Biochemist: The target is the PpiC domain of the chaperone SurA from Pseudoalteromonas translucida: TTETRSRHILIKPSIILSEEKARSMLAGFVKDLRADKADFAKLAKEYSEDPGSALKGGEYDWADPTSYVPAFRDTLLSLKQNEISEPFRSQFGWHIVQLLD

The starting nanobody, numbered sequentially along its chain, is: QVQLVESGGGLVQAGGSLRLSCAASGFTSSINTTAWFRRAPGKEREFVAAIRFILGPLYYADSVKGRFTISRDHAKNTVSLQMNSLRPEDTAVYYCAAGVYSSPQVRREESYDYWGQGTRVTVSA

None of these binders has been made or tested, so all structures and binding outcomes are predictions.

Phe53 to Tyr with Leu55 to Trp, in the binder's CDR2: good idea or bad idea for binding?

Structural biologist: Bad idea; predicted binding drops far below the starting design, our reference. Binder Phe53 only grazes target Phe92, but binder Leu55 nestles among target His8, Tyr60, Tyr68, Phe72 and Phe92. The variant has no reliable placement. Tryptophan may overfill that aromatic pocket, though the two edits aren't separated.

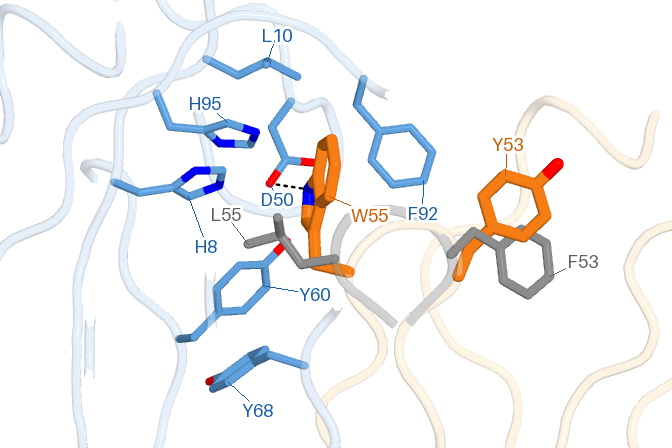
Binder Leu55 to Trp and Phe53 to Tyr, old side chains gray and new ones orange, with target residues including His8, Tyr60 and Phe92 in blue. Only one of the repeated predictions is pictured each time, with dashes for its possible hydrogen bonds; the text counts only contacts that most of the models share.

Biochemist: Is Arg52 to Leu, in CDR2, a gain-of-affinity edit?

Structural biologist: No, it sharply reduces predicted affinity. Binder Arg52 hydrogen-bonds to the backbone of target Gly52 and lies against target Tyr60. Leucine's side chain cannot donate that bond, which may be partly why no convincing complex emerges.

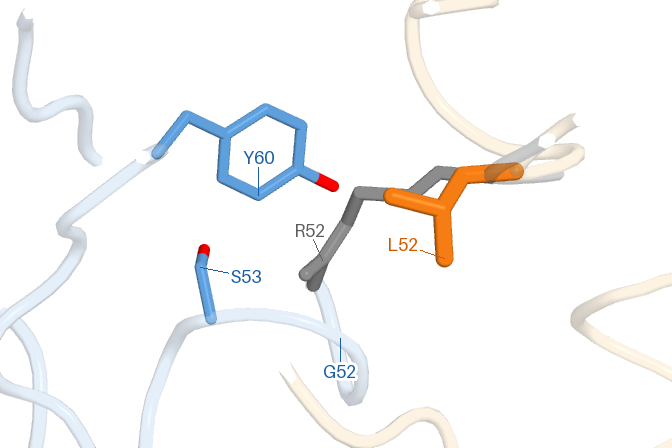
Binder Arg52 to Leu, with target Gly52, Ser53 and Tyr60.

Biochemist: How does the CDR3 variant Pro104 to Gln compare with the reference?

Structural biologist: It falls far short in predicted affinity. Binder Pro104 rests against target Lys56 and Glu59, whereas the glutamine variant cannot be placed with confidence. Proline's ring plausibly supplies both a compact contact surface and a restraint on the loop.

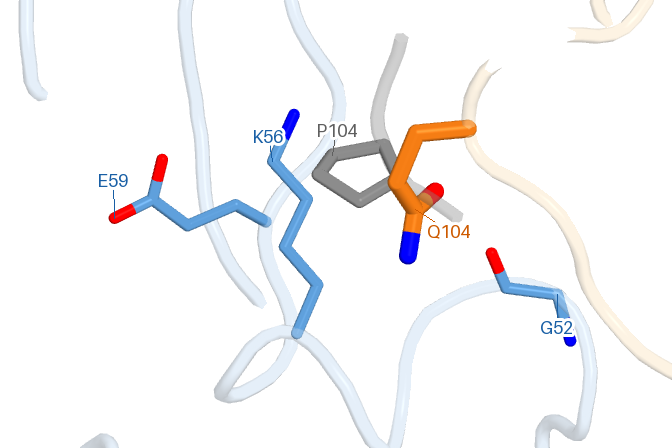
Binder Pro104 to Gln, with target Gly52, Lys56 and Glu59.

Biochemist: Would Thr34 to Met in CDR1, with Tyr101 to Gly in CDR3, be worth keeping?

Structural biologist: Yes, predicted binding improves, and this variant becomes the reference. Binder position 34 has no lasting target contact either way. Binder Tyr101 brushes target Pro51, and the glycine brushes target Pro51 and Gly52. These contacts don't explain the gain, and neither edit can take sole credit.

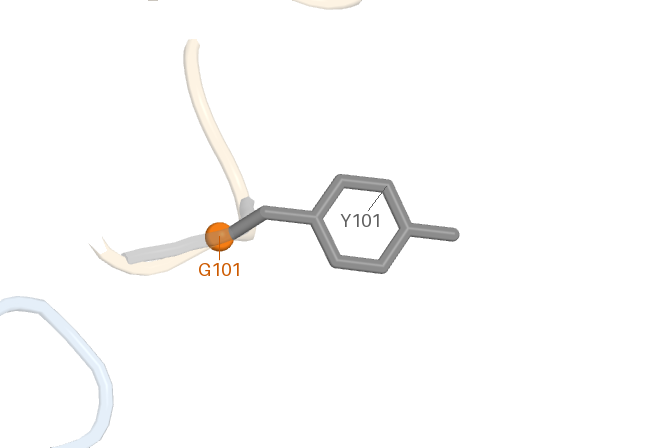
Binder Tyr101 to Gly, with no target residue close enough to draw.

Biochemist: Which direction does affinity move with Phe53 to Trp and Ile54 to Lys in CDR2?

Structural biologist: Downward, as modelled. Binder Ile54 contacts target Asp50 and Phe92, and its backbone bonds to target Tyr60. Lysine keeps only the Phe92 contact and sits near target Lys12, suggesting charge repulsion. The tryptophan finds no steady partner, and binder Leu55 loses target His8 and Tyr68. Either edit could contribute.

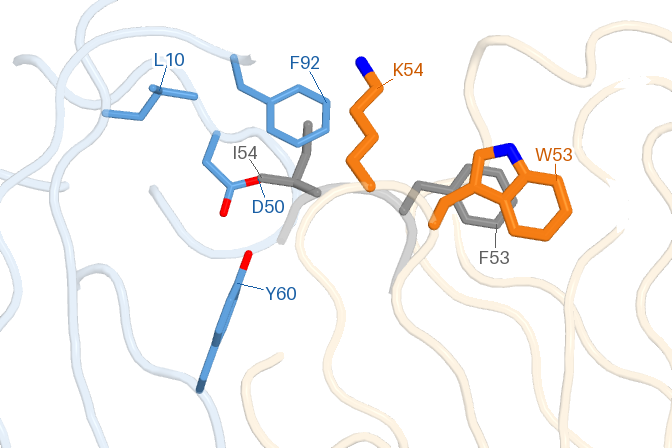
Binder Ile54 to Lys and Phe53 to Trp, with target Asp50, Tyr60 and Phe92.

Biochemist: Could Ser102 to Gly, in CDR3, weaken the interaction?

Structural biologist: Yes, it is predicted to weaken it greatly. Binder Ser102 hydrogen-bonds to the backbone of target Pro51 and Leu55 and fits against that loop. Glycine, lacking the hydroxyl, only skims it. Backbone bonds from binder Ser103 to target Gly52 and binder Pro104 to target Asp61 also disappear, so the serine probably positions its neighbours.

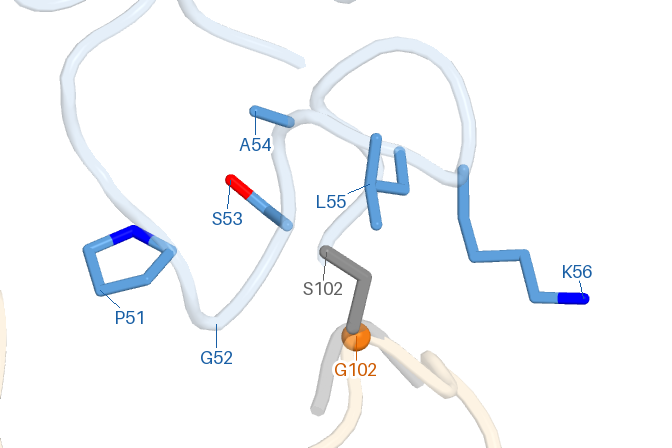
Binder Ser102 to Gly, with the target loop from Pro51 to Lys56.

Biochemist: Leu58 to Pro in CDR2: good idea or bad?

Structural biologist: Bad idea; computed binding drops steeply, with no dependable pose. Binder Leu58 touches target Ser67 and bonds to it through its own backbone. Proline lacks an amide hydrogen and restricts backbone geometry, either of which could disrupt that pairing.

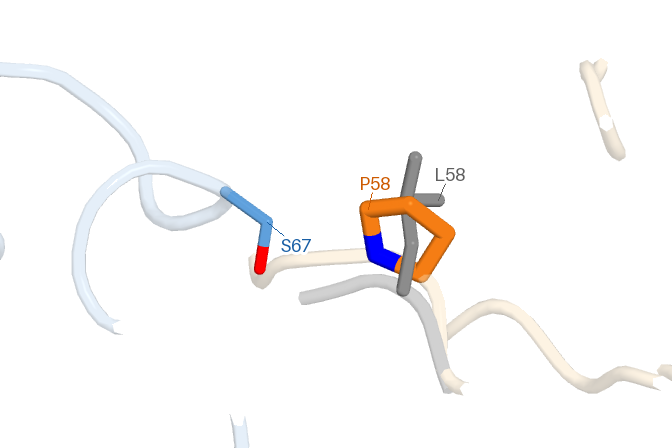
Binder Leu58 to Pro, laid onto the reference's pose, with target Ser67.

Biochemist: Does Tyr59 to Ile, in CDR2, gain affinity?

Structural biologist: No, predicted affinity is much lower. Binder Tyr59 lies against target Trp62 and Ala63, and with isoleucine the binding arrangement becomes uncertain. A shorter, branched side chain may be unable to replace the ring's broad surface.

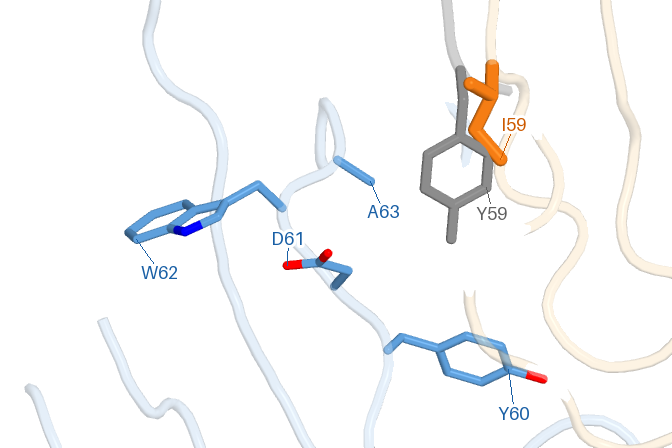
Binder Tyr59 to Ile, with target Tyr60, Asp61, Trp62 and Ala63.

Biochemist: How does Arg52 to His compare with the reference?

Structural biologist: It falls far short in modelled binding, and no trustworthy complex appears. Histidine is shorter than arginine and mostly neutral, so it probably cannot both reach the backbone of target Gly52 and cover target Tyr60 as binder Arg52 does.

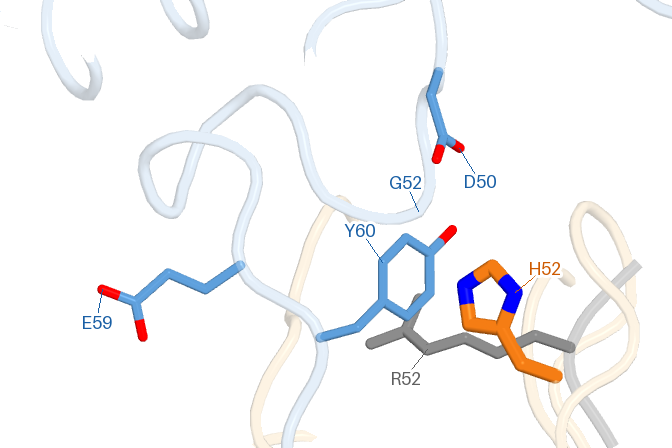
Binder Arg52 to His, with target Asp50, Gly52, Glu59 and Tyr60.

Biochemist: If Thr33 to Ala were adopted in CDR1, would it be worth keeping?

Structural biologist: Yes, predicted binding improves, so it joins the reference. Neither residue holds a steady target contact. Elsewhere, binder Gln105 gains contact with target Asp61, while binder Pro57 loses target Tyr60. The benefit may be indirect, with the smaller side chain letting the loops settle differently.

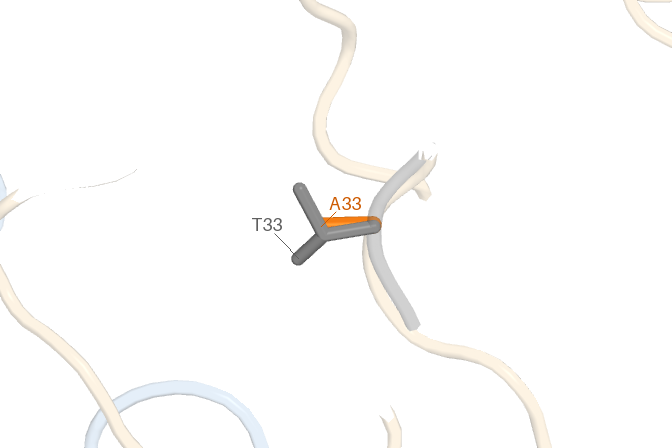
Binder Thr33 to Ala, with no target residue near enough to show.

Biochemist: Which way does affinity move with Leu58 to Thr and Ser102 to Asn?

Structural biologist: Far downward, in the prediction. Binder Thr58 keeps the backbone bond to target Ser67 but loses leucine's packing. Binder Asn102 touches target Pro51 and Leu55 without any of serine's hydrogen bonds to that loop. Binder Pro104 also loses target Glu59 and Asp61, and binder Leu55 loses target His95. Both edits may carry a cost.

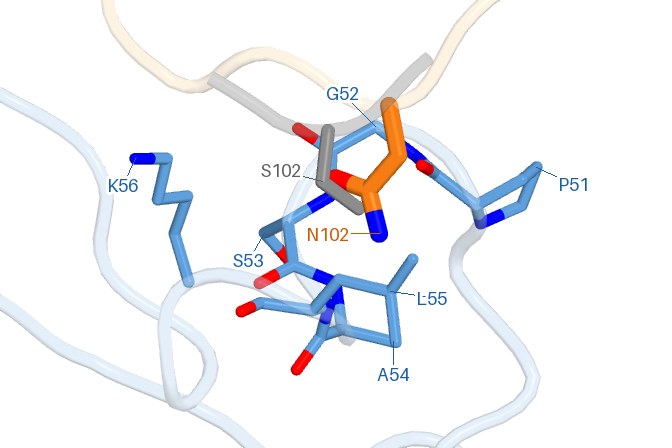
Binder Ser102 to Asn, with target Pro51 through Lys56.

Biochemist: Could Asn32 to Arg in CDR1, with Gly101 to Leu in CDR3, weaken the interaction?

Structural biologist: Yes, a severe weakening is predicted. Binder Asn32 sits against target Gly52, and binder Gly101 lightly touches target Pro51 and Gly52. Larger side chains could crowd this loop, but the variant has no credible pose, and neither edit is isolated.

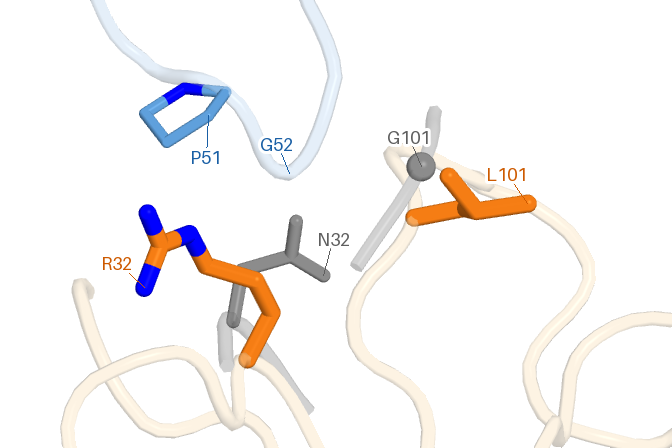
Binder Asn32 to Arg and Gly101 to Leu, with target Pro51 and Gly52.

Biochemist: Arg52 to Lys: good idea or bad for binding?

Structural biologist: Bad idea; predicted binding drops heavily. Lysine preserves the charge, the bond to target Gly52 and the contact with target Tyr60. However, binder Ile54 loses its backbone bond to that tyrosine, and binder Leu55 loses target Phe92 and His95. Alongside leucine and histidine, this suggests that arginine's reach and flat guanidinium group help seat CDR2.

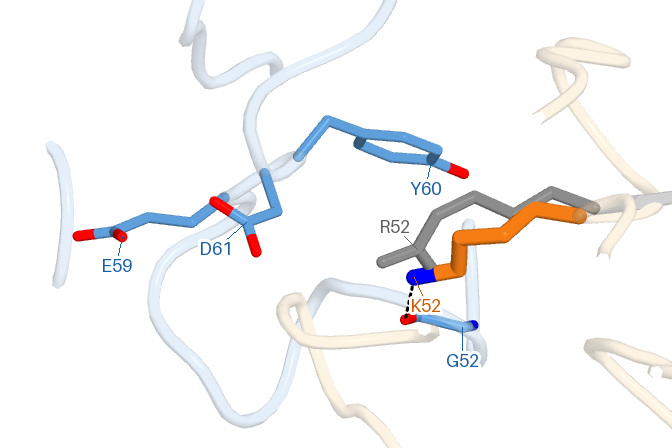
Binder Arg52 to Lys, with target Gly52, Glu59, Tyr60 and Asp61.

Biochemist: Is Asn32 to Gln a gain-of-affinity edit?

Structural biologist: No, it reduces computed affinity. Binder Asn32 contacts target Gly52, and the longer glutamine reaches target Pro51 as well. The contacts don't account for the decline; touching more of the target need not help.

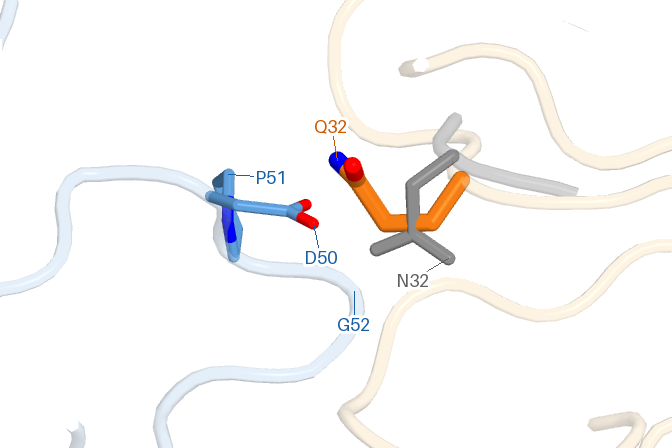
Binder Asn32 to Gln, with target Asp50, Pro51 and Gly52.

Biochemist: How does the CDR3 variant Gly99 to Leu compare with the reference?

Structural biologist: It outperforms the reference in predicted affinity and replaces it. Neither glycine nor leucine steadily touches the target, but binder Gln105 gains a hydrogen bond to target Asp61. Leucine allows less backbone freedom, so it might steady CDR3 in a useful shape.

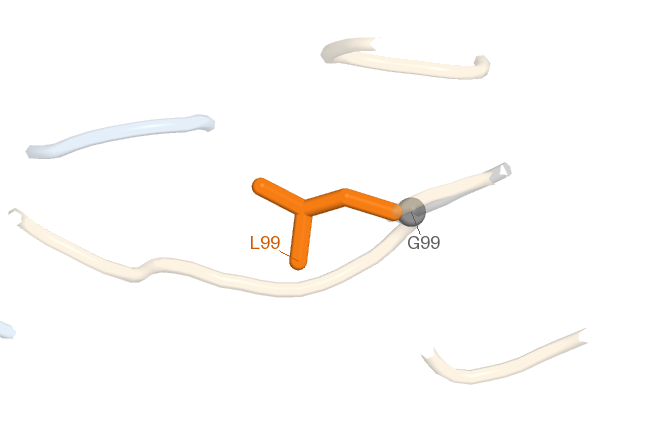
Binder Gly99 to Leu, with no target residue within drawing range.

Biochemist: Would Ser102 to Asn be worth keeping on its own?

Structural biologist: No, predicted binding declines sharply even with binder Leu58 intact, and the complex is poorly defined. Serine bonds to the backbone of target Pro51 and Leu55. Since glycine also fares badly, this site seems to need a small side chain that carries a hydroxyl.

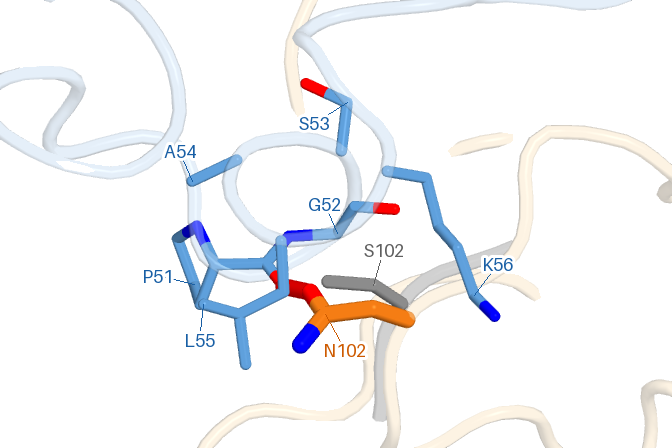
Binder Ser102 to Asn, with target residues including Pro51, Ser53, Leu55 and Lys56.

Biochemist: Where does affinity go with Pro57 to Met in CDR2?

Structural biologist: Steeply downward, by prediction. Binder Pro57 leans on target Tyr68, while the methionine variant has no clear docking position. Proline often sits well against aromatic rings, and a flexible chain may sacrifice both that fit and the loop's shape.

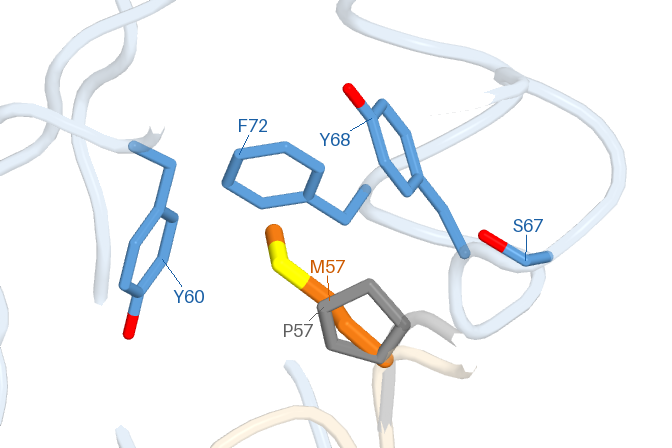
Binder Pro57 to Met, with target Tyr60, Ser67, Tyr68 and Phe72.

Biochemist: Could Asn32 to Gln, with Ser103 to Tyr in CDR3, weaken the interaction?

Structural biologist: Yes, a large loss is predicted despite new contacts. Binder Gln32 adds a bond to the backbone of target Gly52, and binder Tyr103 keeps its backbone bond there while reaching target Lys56. But binder Ser102 loses its packing against target Ser53 and Lys56, and binder Gln105 its bond to target Asp61. The glutamine is unfavourable alone in an earlier variant, so tyrosine can't be assigned all the blame.

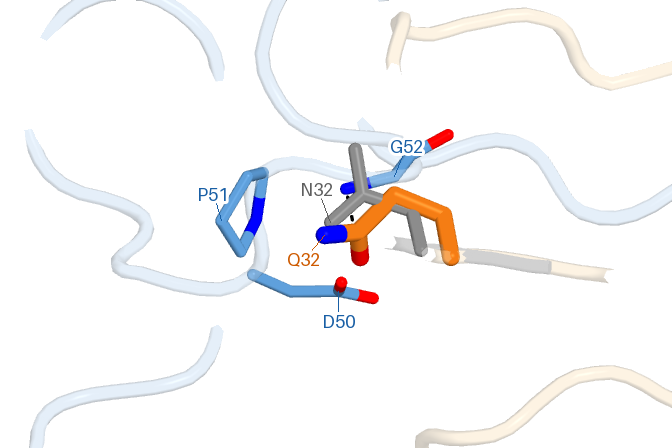
Binder Asn32 to Gln, beside target Asp50, Pro51 and Gly52.

Biochemist: Ser103 to Arg: good idea or bad?

Structural biologist: Bad idea; expected binding drops a long way. The backbone bond to target Gly52 survives. Binder Ser102, however, trades its bond to target Pro51 for bonds to target Gly52 and Ser53, and loses its packing against target Ser53 and Lys56. As in the tyrosine variant, bulk at binder position 103 appears to unseat the neighbouring serine.

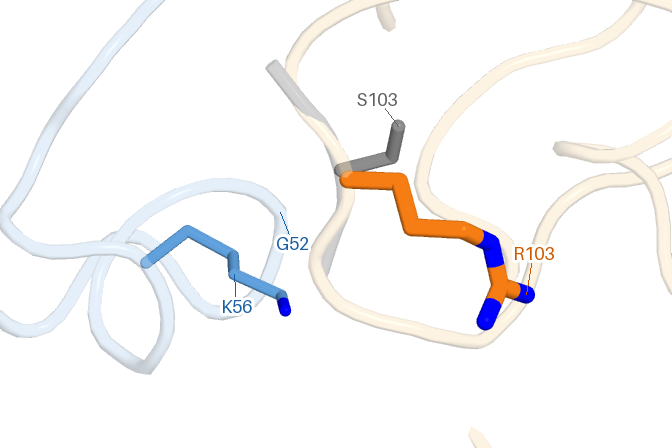
Binder Ser103 to Arg, with target Gly52 and Lys56.

Biochemist: Which design is best overall?

Structural biologist: The one carrying Thr33 to Ala, Thr34 to Met, Gly99 to Leu and Tyr101 to Gly. Its interface is confidently modelled, and its predicted binding is far better than the starting design's.

Its sequence is: QVQLVESGGGLVQAGGSLRLSCAASGFTSSINAMAWFRRAPGKEREFVAAIRFILGPLYYADSVKGRFTISRDHAKNTVSLQMNSLRPEDTAVYYCAALVGSSPQVRREESYDYWGQGTRVTVSA

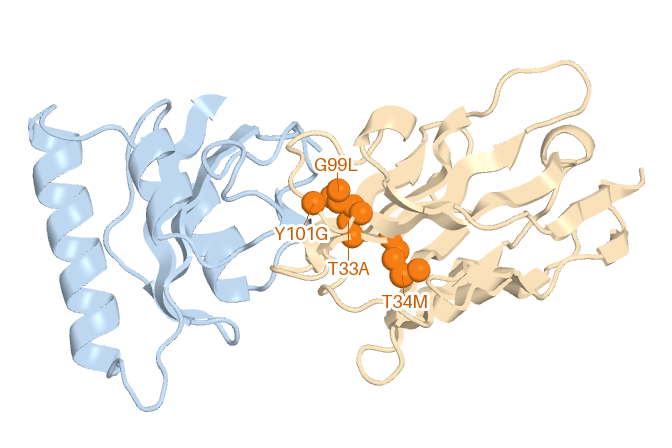
The whole final complex, target pale blue and binder pale orange, with side chains that differ from the start as orange spheres.

Biochemist: So what does this target want from a binder?

Structural biologist: The predictions favor a CDR2 that fits the target's aromatic surface. Binder Leu55 supplies a medium-sized hydrophobic side chain among target His8, Tyr60, Phe72, Phe92 and His95. Around it, the binder does best with arginine at 52, proline at 57 and an aromatic tyrosine at 59, while Ile54 and Leu58 combine packing with backbone hydrogen bonds.

Against the target loop from Pro51 to Lys56, they favor small polar residues: binder Asn32, Ser102 and Ser103, with the serines bonding to the target's backbone. Binder Pro104 and Gln105 extend the interface to target Asp61, and binder Arg107 forms a salt bridge with target Glu3.

They disfavor added bulk beside that loop, proline at binder position 58, possibly positive charge near target Lys12, and even conservative swaps such as Arg52 to Lys. The predicted gains come from binder positions that touch the target little or not at all, with the main contact residues left in place.